# Fitting a nanobody to ComE operon protein 1

The nanobody covers a patch of bacterial ComE operon protein 1 made up of a short strand, a nearby helix and the loops that follow them. All structures and binding effects described here come from computation, and none is an experimental finding.

Target sequence: MKRLKSIITFSFVLMLISSAGFTTETSSKVNINKATIQELTQLPGIGESTAKNIVAYREKVGGFKTIDELKNVKGIGEKKFERIKDLITTEDKPKEKQNP

Starting nanobody: QVQLQESGGGLVQAGGSLRLSCAASERTSSLYSMGWFRQGPGKEREFAAAIALLIEIRYYADSVKGRFTISRDNDKNTVYLQMNSLKPDDTAVYYCAAPSRKRRQFSPAPEDYDYWGQGTQVTVSS

Backbone model:
């Protein structure tokens, strides 16, 4: 009932119309080489099974060298990777006193 | 189990600001996320903002993006909603909510939240 499709289809692009109805922000990226299963399951679309696969993969190969290697993990295809690529990293910016 | 208490609501003129607080019992140290919902006159309860507490991903409804900011204070088990550039359409009862401890994924749906505060009224007049 609540679907006024005609409003969506007339290209109200001036407002950067979002199909999801919400946006995401993060203050820092999740280091996939250090993150716990609990932390990984907070990434969009990453359930516990996939989080376990991430940890298993990183241990098998000695750590992710690029975030693109996540696509080698069972349960992470192209679509899921695109959802999370901007939220993750393979290296902390070490306690780099950001802006010393 | 988890008790949530909102504060900071009130009457403000359009263009003004308010800061809502949601204090959680100490058991919420095991919670994975907290969020804010609102219900305006004659409307259904709708998502406003949420924060994933372990990795600090923040979520905002499109209607509040850029005007509202969700944040947390680790030392007080408290989550805040800073509301700037308020409009009459922001008038609503604002509810703090948290899902069960087992849910780690964000959801904008109220039915996915198990713990709710009593709500705090925000009224924006012109």
């Amino acid at each position: 009932m609540k679907r006024l499709k005609s409003i969506i289809t007339f290209s109200f692009v001036l407002m950067l119309i979002s199909s999801a109805g919400f946006t995401t922000e993060t203050s820092s990226k999740v280091n996939i080489n250090k993150a716990t299963i609990q932390e990984l399951t907070q990434l969009p679309g990453i359930g516990e099974s996939t989080a376990k696969n991430i940890v298993a993969y990183r241990e098998k190969v000695g750590g992710f060298k690029t975030i693109d290697e996540l696509k080698n993990v069972k349960g992470i295809g192209e679509k899921k990777f695109e959802r999370i690529k901007d939220l993750i990293t393979t290296e902390d910016k070490p306690k780099e006193k950001q802006n010393p | 189990q988890v008790q949530l208490q909102e504060s900071g609501g009130g009457l403000v003129q359009a263009g003004g600001s308010l800061r809502l607080s949601c204090a959680a019992s100490e058991r919420t140290s095991s919670l994975y996320s907290m969020g804010w919902f609102r219900q305006g006159p004659g409307k259904e309860r709708e998502f406003a903002a949420a924060i994933a507490l372990l990795i600090e991903i923040r979520y905002y409804a499109d209607s509040v993006k850029g005007r509202f900011t969700i944040s947390r204070d680790n030392d007080k088990n408290t989550v805040y909603l800073q509301m700037n550039s308020l409009k009459p359409d922001d008038t609503a009862v604002y509810y703090c909510a948290a899902p069960s401890r087992k849910r780690r994924q964000f959801s904008p749906a109220p039915e996915d939240y198990d713990y709710w505060g009593q709500g705090t009224q925000v009224t924006v007049s012109s």

Numbering is sequential along each chain rather than following an antibody scheme. Each mutant carries one replacement in the binder and is compared with the working design, the best so far.

## CDR2 along the target's strand

If the binder carried Y59H, would its binding get stronger?

Prediction: No, it would stay about the same, so Y59 remains. In CDR2, the tyrosine rests against target F22 and T24. Histidine loses F22 but keeps T24 and hydrogen-bonds to it, while binder I57 gains target L43. These changes may offset one another.

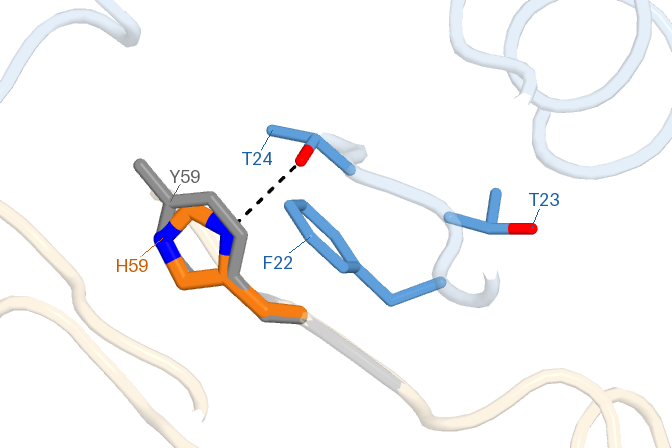
Y59H near target F22, T23 and T24, with the old binder laid onto the new pose; in close-ups, old side chains are gray, new ones orange and target residues blue. Only one of the repeated predictions is pictured each time, with dashes for its possible hydrogen bonds; only those that persist from model to model count as bonds in the text.

Is the E56S mutant predicted to be the better binder?

Prediction: No, it is comparable and is not adopted. This CDR2 glutamate only grazes target E25, T26 and S27, and serine grazes E25 and T26. Neither makes a substantial contact.

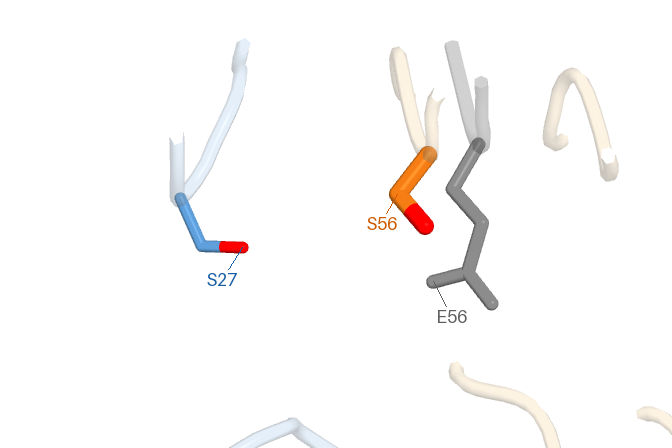
E56S beside target S27.

Which binds more tightly, the Y59P mutant or the working design?

Prediction: The working design, by a wide margin. The mutant cannot be placed confidently on the target. Proline removes the aromatic ring that meets target F22 and T24, and may distort the backbone between binder R58 and Y60, which pair with the target's strand.

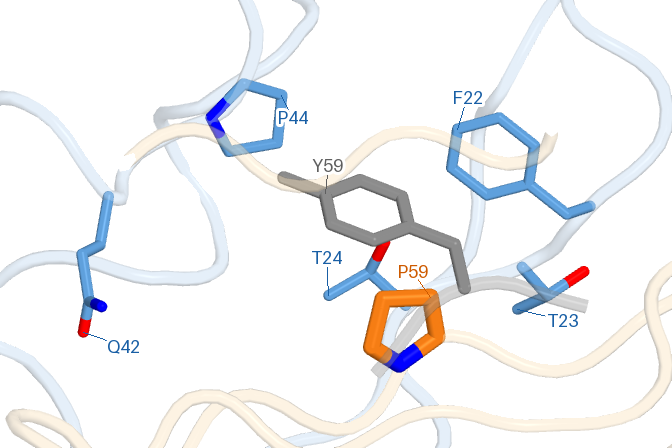
Y59P with target F22, T23, T24, Q42 and P44.

## Contacts from CDR3 and CDR2

Does Q105F compromise binding?

Prediction: Yes, binding is compromised, and the mutant's pose is uncertain. In CDR3, Q105 hydrogen-bonds to the backbone of target T41, L43, G45 and I46. A phenylalanine side chain cannot make such bonds, which probably explains the loss.

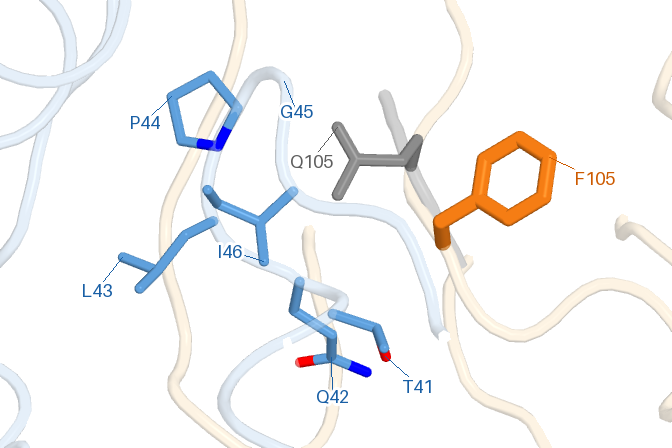
Q105F beside target residues T41 through I46.

Does I57H raise binding?

Prediction: It doesn't; binding is flat, and I57 stays. The CDR2 isoleucine lies against target T24. Histidine instead touches T26 and L87 and hydrogen-bonds to T26 and the S28 backbone. Meanwhile, binder I55 loses target L43 and binder Q105 loses its bond to target G45, perhaps cancelling the gains.

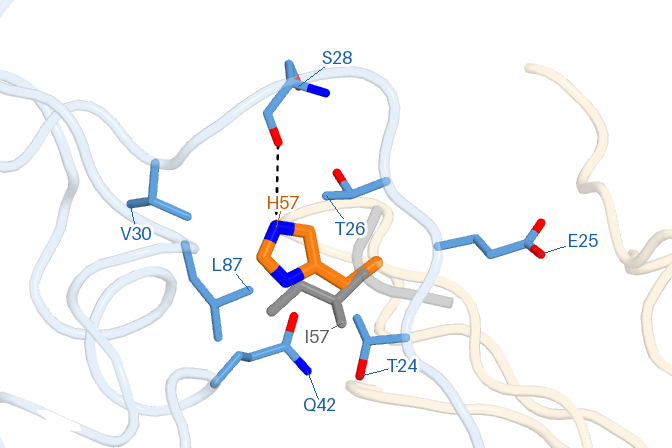
I57H among target T24, E25, T26, S28, V30, Q42 and L87.

Does P108V improve recognition of the target?

Prediction: Yes, recognition improves, and this mutant becomes the working design. Both residues contact target F22 from CDR3, so the differences lie elsewhere. Binder Y32 gains hydrogen bonds to target T41 and packing against Q42, while binder R104 loses its contacts with both and Q105 loses its T41 bond. Removing proline's backbone constraint may let the loops settle differently.

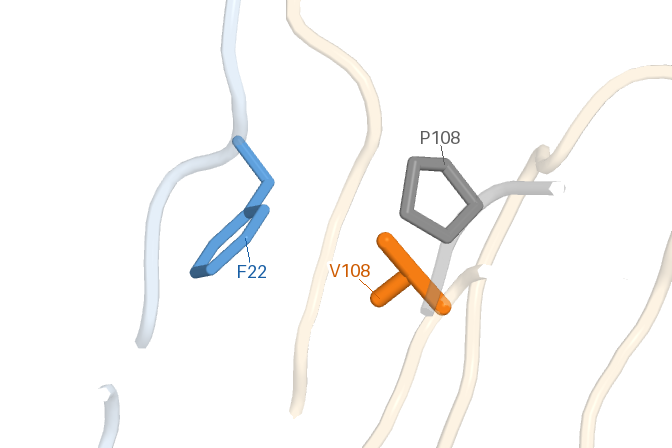
P108V next to target F22.

If the binder carried L54F, would its binding get stronger?

Prediction: No, it would weaken sharply, with no reliable pose. In CDR2, L54 fits against Q38, E39 and Q42 on the target's helix, and its backbone bonds to Q42. The larger ring may be hard to accommodate alongside the present neighbouring residues.

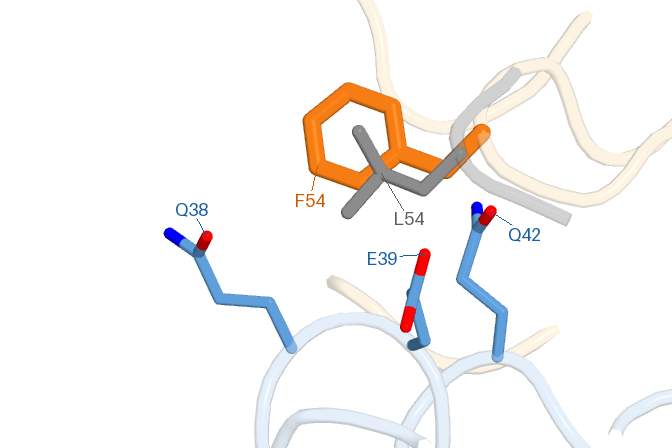
L54F against target Q38, E39 and Q42.

Is the Y59S mutant predicted to be the better binder?

Prediction: No, it is predicted to be worse. In the working design, Y59 now spans target F22, T24 and P44 and bonds to the Q42 backbone. Serine retains only T24, adding a hydrogen bond there. Binder F47 and D62 pick up target F22, and E56 bonds to S27, but I55 loses L43 and Q105 loses I46. Since histidine was tolerated earlier, a flat ring seems useful here.

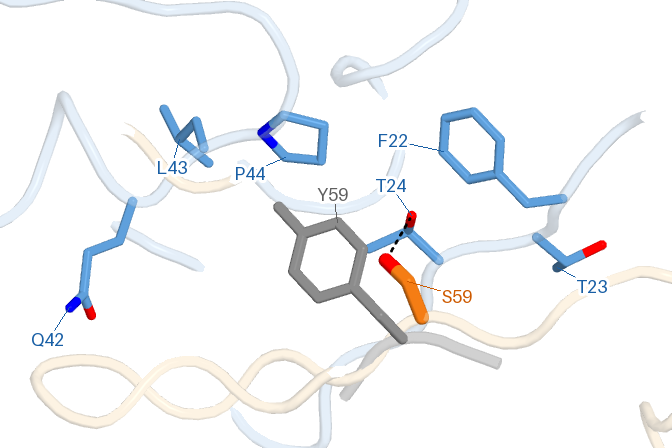
Y59S with target F22, T23, T24, Q42, L43 and P44.

## Facing the target's helix

Which binds more tightly, the Y32K mutant or the working design?

Prediction: The working design, by far; the mutant's placement is unresolved. In CDR1, Y32 hydrogen-bonds to both the side chain and backbone of target T41, leans on Q42 and makes a backbone bond to it. Flexible, charged lysine probably cannot substitute for a rigid ring tipped with a hydroxyl.

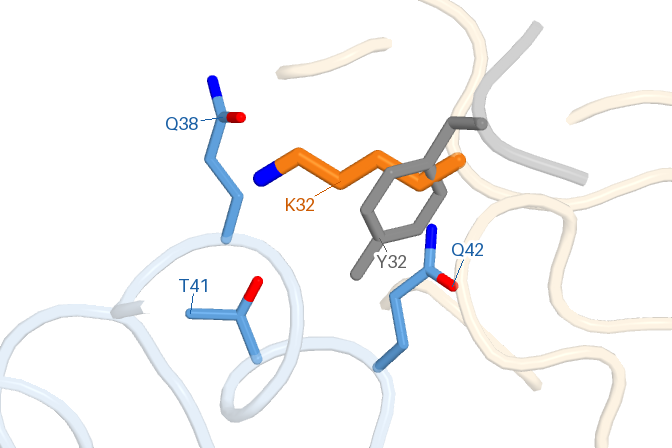
Y32K near target Q38, T41 and Q42.

Does Y32W compromise binding?

Prediction: Yes, binding is compromised. Tryptophan covers target T41 and Q42 and keeps the backbone bond to Q42, but both bonds to T41 disappear. Binder F106 also loses T41 and Q42, and I55 loses L43. An aromatic ring alone appears insufficient, suggesting that tyrosine's hydroxyl and size matter.

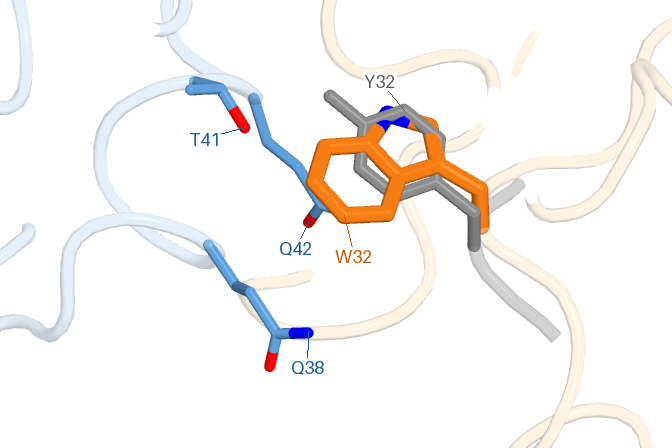
Y32W near target Q38, T41 and Q42.

Does A52H raise binding?

Prediction: It doesn't; it lowers it greatly, and no dependable pose emerges. The small CDR2 alanine sits against target Q42, which several binder residues surround. There is probably too little room for histidine.

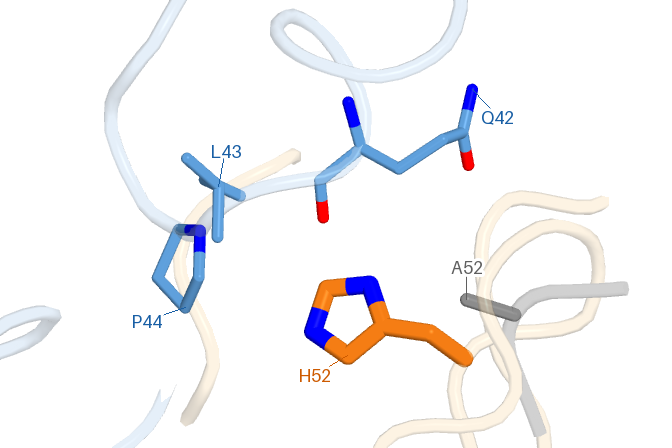
A52H with target Q42, L43 and P44.

## The CDR2 tip and CDR3

Does E56T improve recognition of the target?

Prediction: No, recognition worsens. Glutamate only brushes target E25 and T26, whereas threonine gains a backbone hydrogen bond to T26. The contacts do not explain the decline.

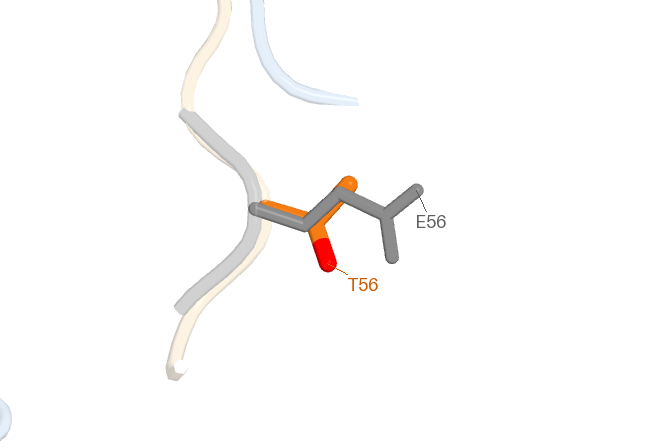
E56T, with the old binder laid onto the new pose and no target residue close enough to draw.

If the binder carried I55T, would its binding get stronger?

Prediction: Yes, it would get stronger, and T55 joins V108 in the working design. In CDR2, isoleucine contacts target V30, E39, Q42 and L43, with a backbone bond to Q42. Threonine keeps all of these except L43 and adds a side-chain hydrogen bond to Q42, although binder F106 stops packing on Q42. A similarly branched but polar residue appears to suit the glutamine's amide.

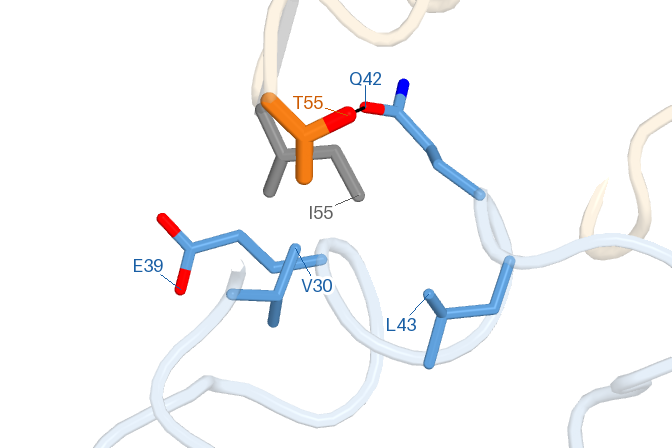
I55T among target V30, E39, Q42 and L43.

With T55 in place, is the L54F mutant predicted to be the better binder?

Prediction: No, it is comparable, so L54 stays. Phenylalanine keeps leucine's contacts with target Q38 and Q42 but loses E39, and binder Q105 loses target I46. The same replacement fared far worse beside I55, so the smaller threonine may leave room for the ring.

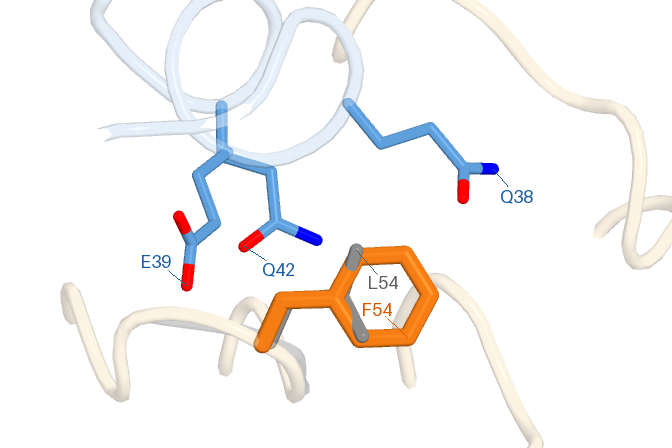
L54F in the T55 design, with target Q38, E39 and Q42.

Which binds more tightly, the E56D mutant or the working design?

Prediction: The E56D mutant, which becomes the working design. Glutamate skims target E25 and T26, while aspartate hydrogen-bonds to S27. Shortness alone seems insufficient, given the serine and threonine results. A carboxylate held close to the backbone may be well placed to meet the target's hydroxyl.

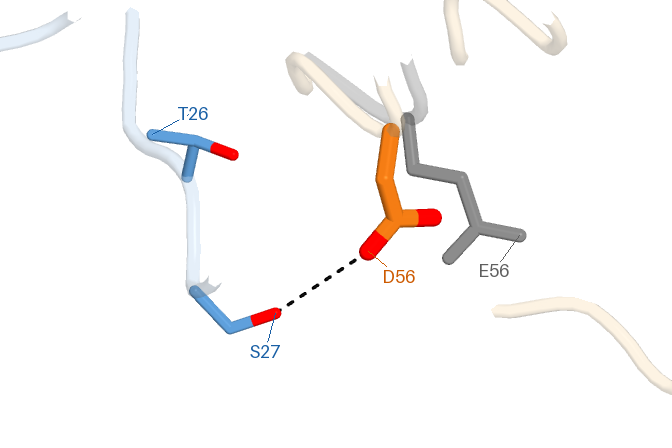
E56D beside target T26 and S27.

Does the reversion V108P compromise binding?

Prediction: Yes, severely, so V108 stays. Proline still touches target F22, and binder F106 gains contact there too. However, binder Y32 loses its T41 bonds and its packing against Q42, the contacts that arrived with valine. This supports an indirect role for position 108.

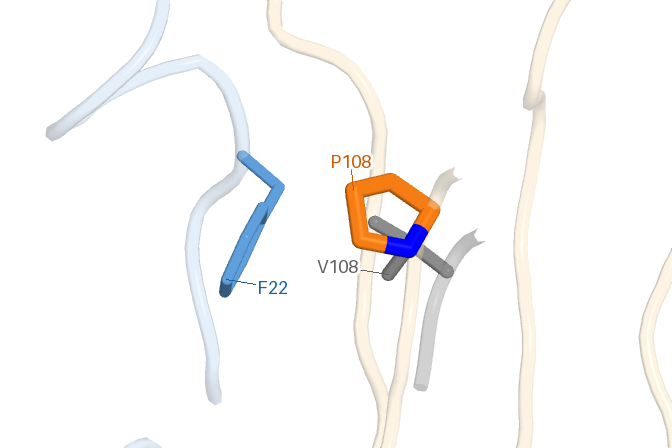
V108P next to target F22.

## What the target wants from a binder

The best design combines I55T, E56D and P108V and is predicted to bind far better than the starting nanobody, with a confidently modelled interface.

Final nanobody: QVQLQESGGGLVQAGGSLRLSCAASERTSSLYSMGWFRQGPGKEREFAAAIALLTDIRYYADSVKGRFTISRDNDKNTVYLQMNSLKPDDTAVYYCAAPSRKRRQFSVAPEDYDYWGQGTQVTVSS

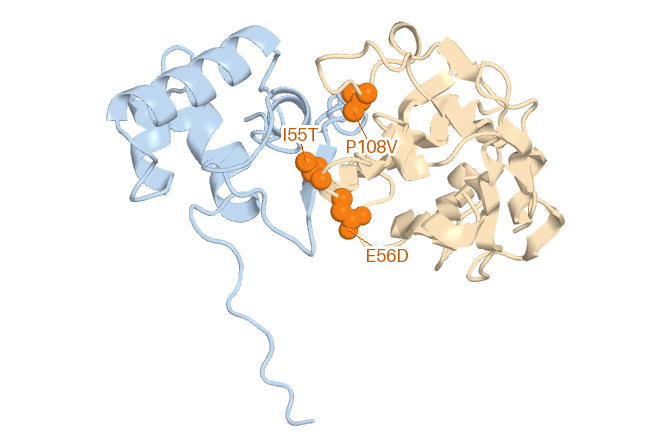
The final complex, with the target pale blue, the binder pale orange and side chains that differ from the start as orange spheres.

The modelled interface has two main parts. Along the target's strand and the residue before it, binder R58, Y60 and D62 pair backbone to backbone with E25, T23 and G21, while Y59 and V108 cover target F22. On the helix, binder Y32, A52, L54, T55, Y59 and F106 surround target Q42.

The predictions favor tyrosine at binder position 32 to bond with target T41, a small residue at 52, threonine at 55 to bond with Q42, and aspartate at 56 to reach S27. They favor a ring at 59, valine over proline at 108, and glutamine over phenylalanine at 105. Position 57 tolerated histidine in the starting design, and 54 accepts phenylalanine when 55 is threonine.

They argue against proline or serine at 59, lysine or tryptophan at 32, histidine at 52, threonine at 56, and F54 beside I55. A new hydrogen bond does not guarantee a predicted gain, so each replacement should be judged together with what happens to its neighbours.